# A minibinder at an arginine-bearing loop of methionine--tRNA ligase

An arginine in a loop just past a short strand marks this site on methionine--tRNA ligase from Planctomycetota, the enzyme that attaches methionine to its tRNA. A 66-residue minibinder was mutated against it, each trial starting from the best design so far, called the parent sequence. All structures and binding effects described here were inferred by computation, and none was observed in an experiment.

Target sequence, possibly a single domain: MSEAENATQPSNADTPESIFKPEITYDDFVKIDLRVAKVLACEPHPNADRLLKLQLDDGSGTPRQICAGIKGHYEPEQLVGRLIIIVANLAPRKIRGEESRGMLLAASDAVKGDAERRVILLTPMSEIEPGSVVS

Starting binder: SGYYEPWTAKDVEIIQANYRKLKAEGKATAAMRQDLLDDLKEDFKVNPLAPKYYEILKAFWPAELQ

Backbone model:
């Protein structure tokens, strides 16, 4: 089998205070559909203080809406035209009355104090087509 | 844990303002109301103020055809 070089799984060192989540298998990882998407439009959520609604080109030919808790970290005009990474196969849910089909990926730092976290969206380092698979 | 955001009083204020606008435009529907109540009910698991917000929402947004 040609997959031996990627078969090594990290294991948690131990017990109660690991900074890492429990290990998963490669079969677990492949269940997650990660894709590049392009922000077509962005506006405040009509029923939530901290949410933006994004319309995305996910490569399917039909725009996809997600709701994301990034208001105040990004202005809508900063996002339009940008590439982001999404989990495309989360079960849809309504969030404060608006459908959300997936979620975007962001990194956040652990800043001291209470809520002065930075939220930094993930994006490809170079241009690539919307709908491109991330693995 | 996860991506869940508890409701705050500010969210209720925004929804009330949105309801007044929708009502004035003839666009408020029973489905919109129920979607918000259902979302808020999920918040009961983690937010001790959510039952209060639920009663406030029901008070300002009446069920249609009542």
């Amino acid at each position: 089998m040609s997959e031996a070089e990627n078969a090594t799984q990290p294991s948690n060192a131990d017990t109660p205070e690991s900074i890492f989540k429990p290990e998963i298998t490669y079969d677990d990882f492949v269940k997650i559909d990660l894709r590049v998407a392009k922000v077509l439009a962005c506006e405040p959520h009509p029923n939530a203080d901290r949410l933006l609604k994004l319309q995305l080109d996910d490569g399917s030919g039909t725009p996809r809406q997600i709701c994301a808790g990034i208001k105040g970290h990004y202005e809508p005009e900063q996002l339009v035209g940008r590439l982001i990474i999404i989990v495309a196969n989360l079960a849809p849910r309504k969030i404060r009355g608006e459908e959300s089909r997936g979620m975007l990926l962001a990194a956040s730092d652990a800043v001291k104090g209470d809520a002065e976290r930075r939220v930094i969206l993930l994006t490809p380092m170079s241009e690539i087509e919307p709908g491109s698979v991330v693995s | 844990s996860g991506y869940y955001e508890p409701w705050t009083a500010k969210d209720v204020e925004i929804i009330q303002a949105n309801y007044r606008k929708l009502k004035a435009e003839g666009k408020a529907t029973a489905a919109m109301r129920q979607d918000l109540l259902d979302d808020l009910k999920e918040d009961f698991k983690v937010n001790p103020l959510a039952p209060k917000y639920y009663e406030i929402l029901k008070a300002f947004w009446p069920a249609e055809l009542q």

The arginine, target R96, initially met binder E5 and W7 from the N-terminal loop, D11 from helix 1, and L36 and D39 from helix 2. Helix 1 also lay against target N47 and D49, while binder D35 paired with target K94. All mutations below are in the binder.

## Charged contacts around the site

In trial 1, the binder carrying D11E was predicted to bind far worse than the parent sequence. In helix 1, D11 had formed a salt bridge with target R96 and a hydrogen bond to the backbone of target D49. The variant could not be placed reliably on the target. Glutamate keeps the charge but adds a methylene, so its reach may have been too long to serve both partners.

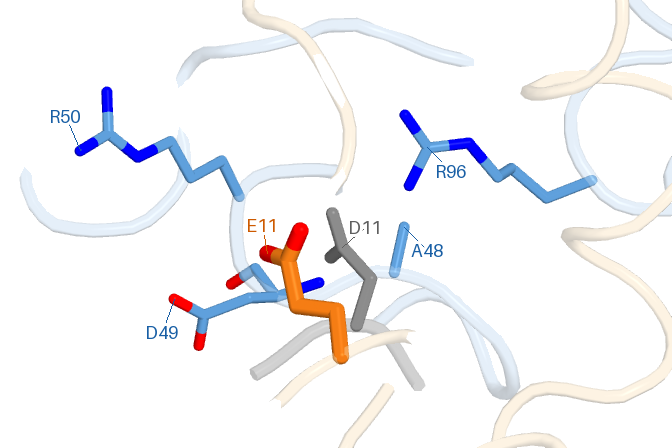
D11E laid onto the earlier pose near target D49 and R96, with the old side chain in gray, the new one in orange and target residues in blue. Throughout, dashed lines are the polar contacts of just the one model drawn; some don't hold up in repeat predictions, and the text doesn't count them.

With G2E and A31E in trial 2, the modelled association improved. Neither original residue had held a steady contact. E2, in the N-terminal loop, formed a salt bridge with target R117, made a backbone hydrogen bond with target G69, and rested against target G69, I70 and V119. E31, in helix 2, paired with target K94. Both acids thus found basic partners, though their contributions could not be separated. The double mutant became the parent sequence.

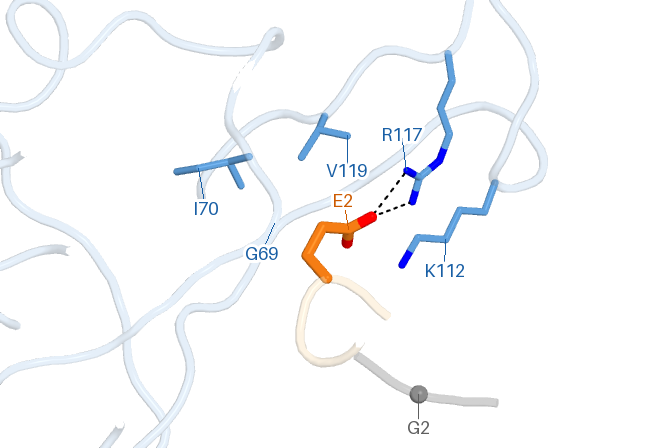
G2E, with the old binder laid onto the new pose, beside target G69, I70, R117 and V119.

Trial 3 combined I15L and D39E, which were computed to bind far worse than the parent sequence. L15 still touched target N47. E39 kept the aspartate's salt bridge and backbone hydrogen bond to target R96 and also reached target I95, while binder P6 gained a backbone hydrogen bond to that arginine. However, binder E31 lost its salt bridge to target K94, binder D35 its packing there, and binder L36 its contact with target N47. Either mutation may have displaced helix 2.

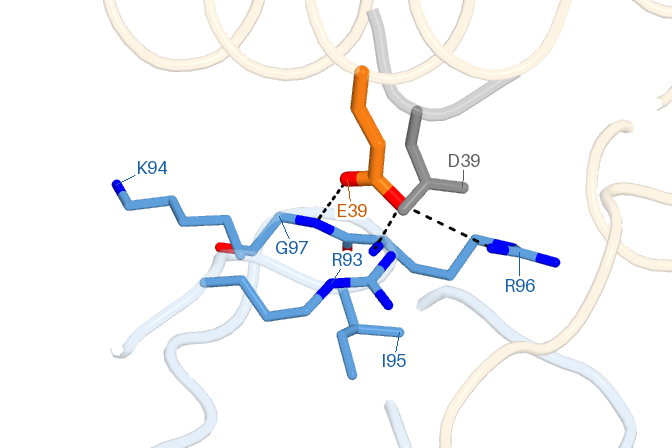
D39E beside target K94, I95 and R96.

## The helices and target N47, K94 and R96

In trial 4, Y4S, I15P and D35I were expected to weaken the complex greatly, and no reliable pose emerged. Binder Y4 had made a backbone hydrogen bond to target K112, binder I15 had touched target N47, and binder D35 had paired with target K94. Proline tends to disrupt a helix and isoleucine cannot form a salt bridge, but no single cause could be assigned.

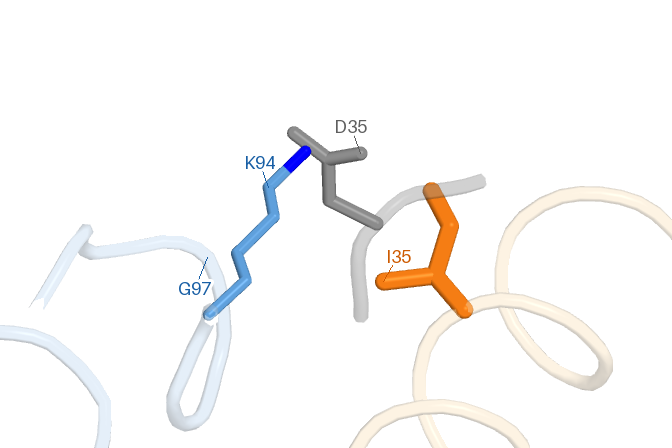
D35I beside target K94 and G97.

The prediction for trial 5, W7A with L36A, was much weaker binding. Both original side chains had lain against target R96, and L36 also against target N47. The variant had no dependable binding position. Large nonpolar groups can cradle an arginine's flat tip and aliphatic stem, and the two alanines probably left too little surface for that.

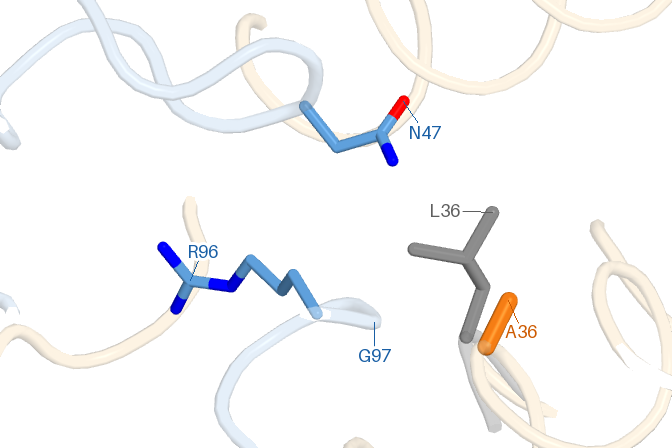
L36A beside target N47, R96 and G97.

For F44M in trial 6, predicted binding improved. Neither phenylalanine nor the more flexible methionine at this helix 2 position made steady contact with the target, so the contacts did not explain the gain. The mutation was carried into the parent sequence.

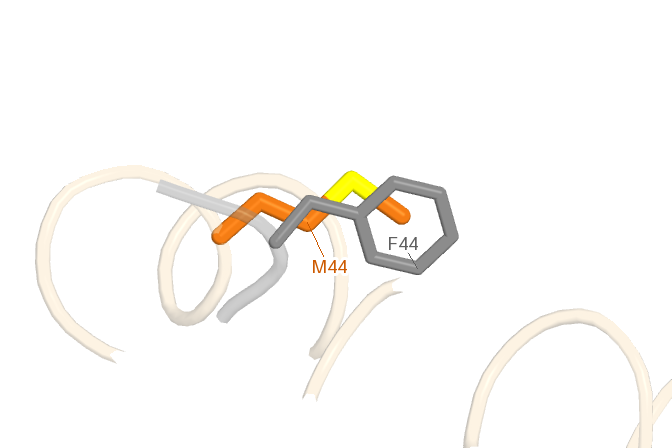
F44M, with no target residue close enough to be drawn.

Carrying L36I in trial 7, the binder was predicted to bind worse than the parent sequence. Leucine had touched both target N47 and R96, whereas isoleucine reached only the arginine. Binder D39 gained a salt bridge to target R93 but lost its hydrogen bond to the backbone of target R96, and binder S1 lost its bond to target K112. The two side chains are equal in size, which suggested that branching close to the backbone fitted this spot less well.

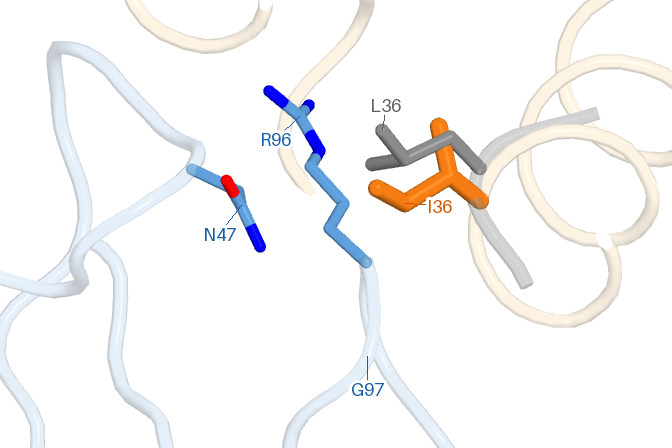
L36I beside target N47 and R96.

With D35Q in trial 8, the computed association deteriorated. Aspartate had touched target K94 and G97 and formed a salt bridge with the lysine. Glutamine, polar but neutral, kept only the glycine contact. The missing charge pair was a likely cause.

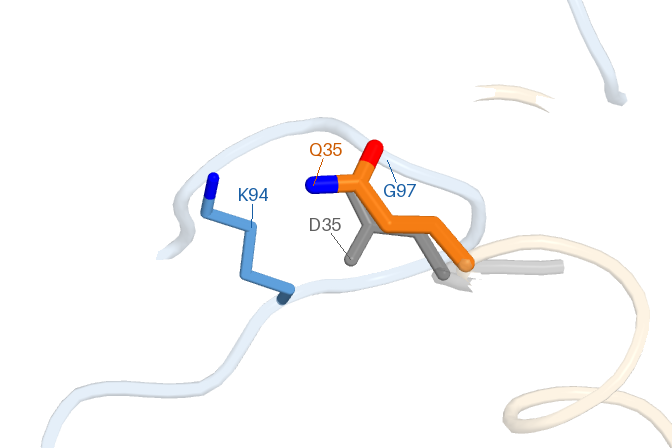
D35Q beside target K94 and G97.

Against the parent sequence, trial 9's K10S and D35G were modelled as binding far worse. S10 still touched target D49, as the lysine had. G35 made no steady contact, and binder D39 lost its salt bridge to target R96. Glycine removes the partner for target K94 and may also loosen helix 2, although a contribution from K10S could not be excluded.

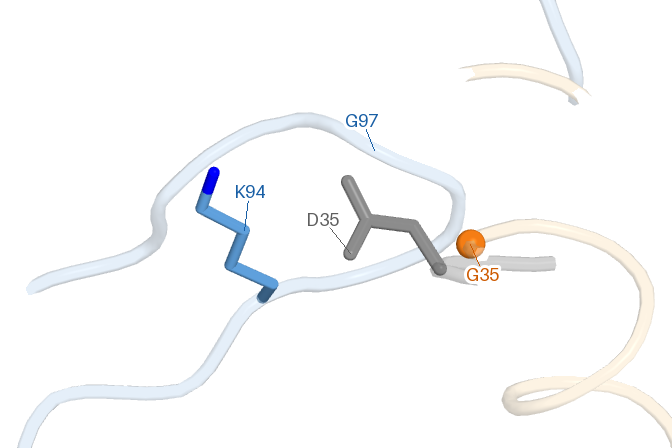
D35G beside target K94 and G97.

## The N-terminal loop and neighbouring helix contacts

In trial 10, Y4W and E5V were expected to leave the complex about as strong as before. W4 stayed against target R93 but lacked the tyrosine's backbone hydrogen bond to target K112. V5 kept its backbone bond to target R96 and its packing on target R50 and L51, but lost the contact with target G69 and the salt bridge to target K112. Binder S1 also let go of that lysine, while binder Y3 reached target I95. The bonds to target K112 therefore seemed dispensable or easily offset. The parent sequence was retained.

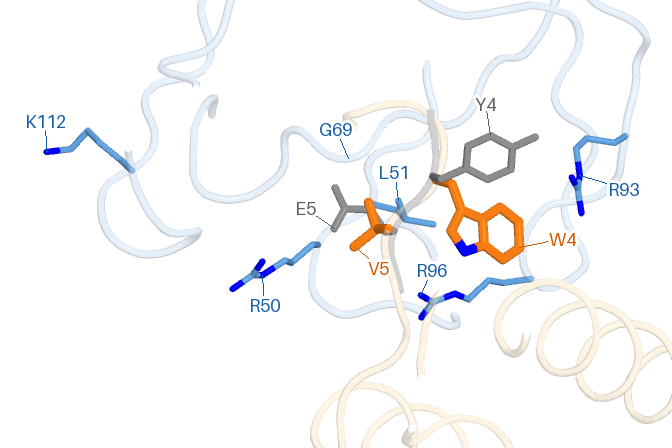
Y4W and E5V among target R50, L51, R93, R96 and K112.

The prediction for trial 11, D35Y, was a large loss of binding. Tyrosine still lay against target K94 and G97, but the salt bridge was gone. Packing apparently could not replace the charge, and the ring's bulk may explain why it fared worse than glutamine.

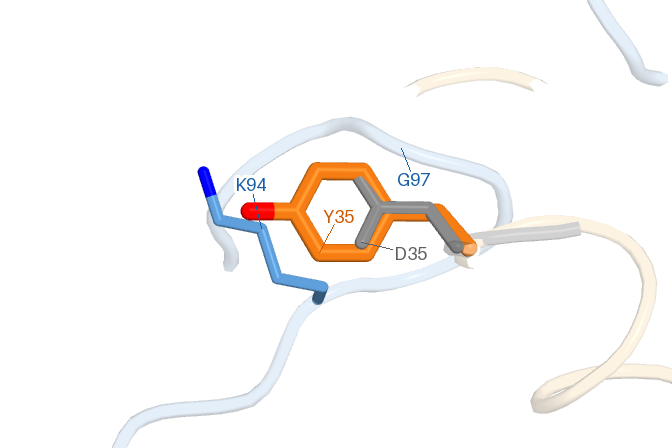
D35Y beside target K94 and G97.

For Y4T, D11Q and L36N in trial 12, computed binding suffered greatly, with no trustworthy pose. Binder Y4 had contacted target R93 and K112, while binder D11 and L36 had both contacted target R96. The arginine was offered a neutral amide in place of an acid and a polar side chain in place of a nonpolar one. Either could have mattered, as could the smaller residue at position 4.

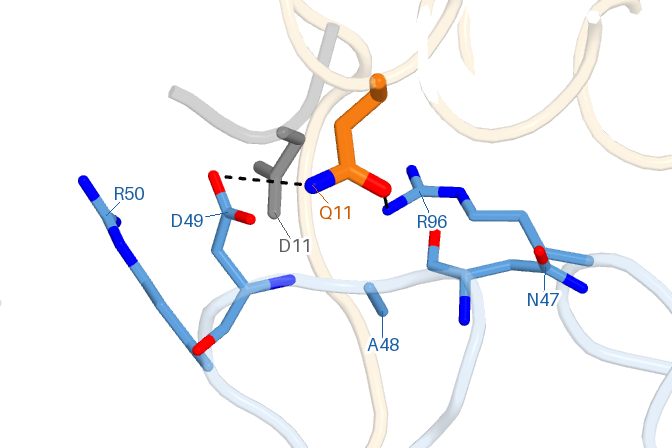
D11Q beside target D49, R50 and R96.

Carrying Y3D in trial 13, the binder was about unchanged in predicted binding. The tyrosine had rested on target L90, R93 and M103, with a backbone hydrogen bond to R93, whereas aspartate only grazed target A68. Those contacts looked substantial but apparently added little. The mutation was not carried forward.

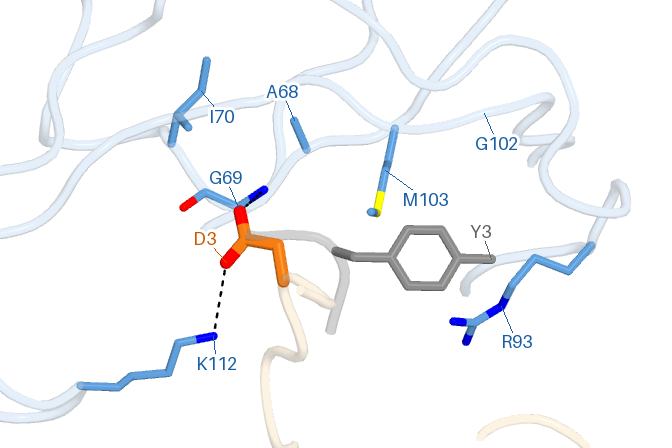
Y3D near target A68, R93 and M103.

With Y3D and D11Q together in trial 14, the modelled association deteriorated sharply. D3 had no steady contact. Q11 hydrogen-bonded to target D49 and R96 but could not form the salt bridge. Binder K10 gained a salt bridge to target D49, and binder E2 lost its packing on target G69, I70 and V119. Since Y3D alone had changed little, the comparison pointed to D11Q. Together with D11E, it suggested that position 11 needed both aspartate's charge and its short reach.

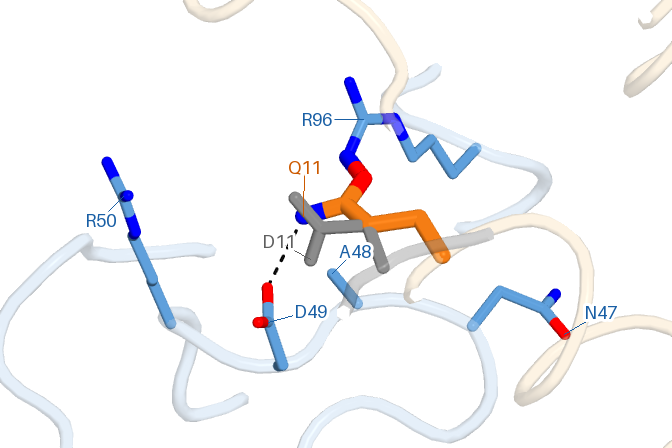
D11Q near target N47, D49 and R96.

Versus the parent sequence, trial 15's E2V, I14N and N18T were predicted to bind worse. V2 kept the glutamate's backbone bond and packing and added target A106, but lost the salt bridge to target R117. N14 hydrogen-bonded to the backbone of target N47 while giving up contact with target D49, and T18 kept a hydrogen bond to target N47. Binder Y4 and D11 gained contacts, but binder D35, L36 and D39 lost packing on target G97, N47 and R96, respectively. The decline could not be traced to one mutation.

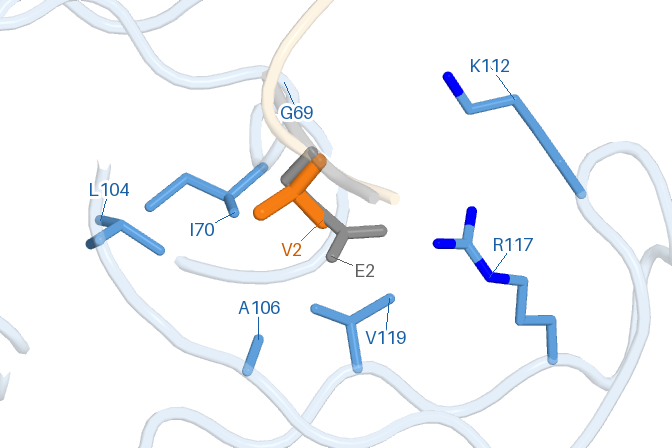
E2V among target G69, I70, A106, R117 and V119.

In trial 16, Y4H, P6E and P62A were expected to strengthen the complex. H4 only brushed target R93 and K112, where tyrosine had packed and made a backbone hydrogen bond. Position 6 grazed target R96 before and after, and position 62, in helix 3, had no steady contact. Binder E2 lost its contacts with target G69 and I70 but kept its salt bridge to target R117. The contacts did not account for the gain. All three mutations were kept.

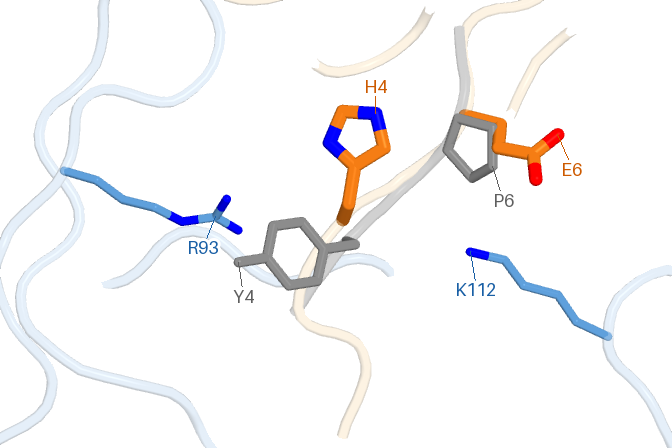
Y4H and P6E near target R93 and K112.

## The interface as a whole

The best design came from trial 16 and carried G2E, Y4H, P6E, A31E, F44M and P62A. It had a confidently modelled interface and was predicted to bind far better than the starting binder.

Final binder: SEYHEEWTAKDVEIIQANYRKLKAEGKATAEMRQDLLDDLKEDMKVNPLAPKYYEILKAFWAAELQ

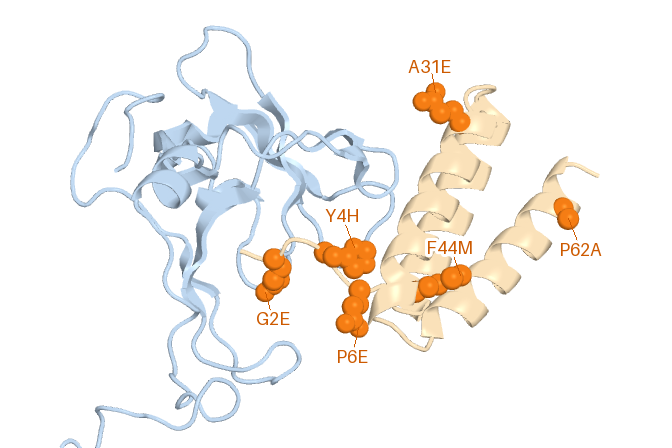
The final complex, with the target in pale blue, the binder in pale orange and side chains that differ from the start as orange spheres.

The predictions favored short acids on the binder facing the target's basic residues: D11 between target R96 and the backbone of target D49, and D35 at target K94. Leucine at binder position 36 was preferred to isoleucine for spanning target N47 and R96. Binder W7 and D39 at the arginine, and binder I14, I15 and N18 at target N47, also appeared worth keeping, though they were changed only in combinations. Binder E2 and E31 were favored as a pair, reaching target R117 and K94, while binder positions 3 to 5 tolerated some change.

The modelling argued against lengthening or neutralizing binder D11, replacing binder D35 with a neutral or bulky residue, and stripping away the nonpolar side chains around target R96.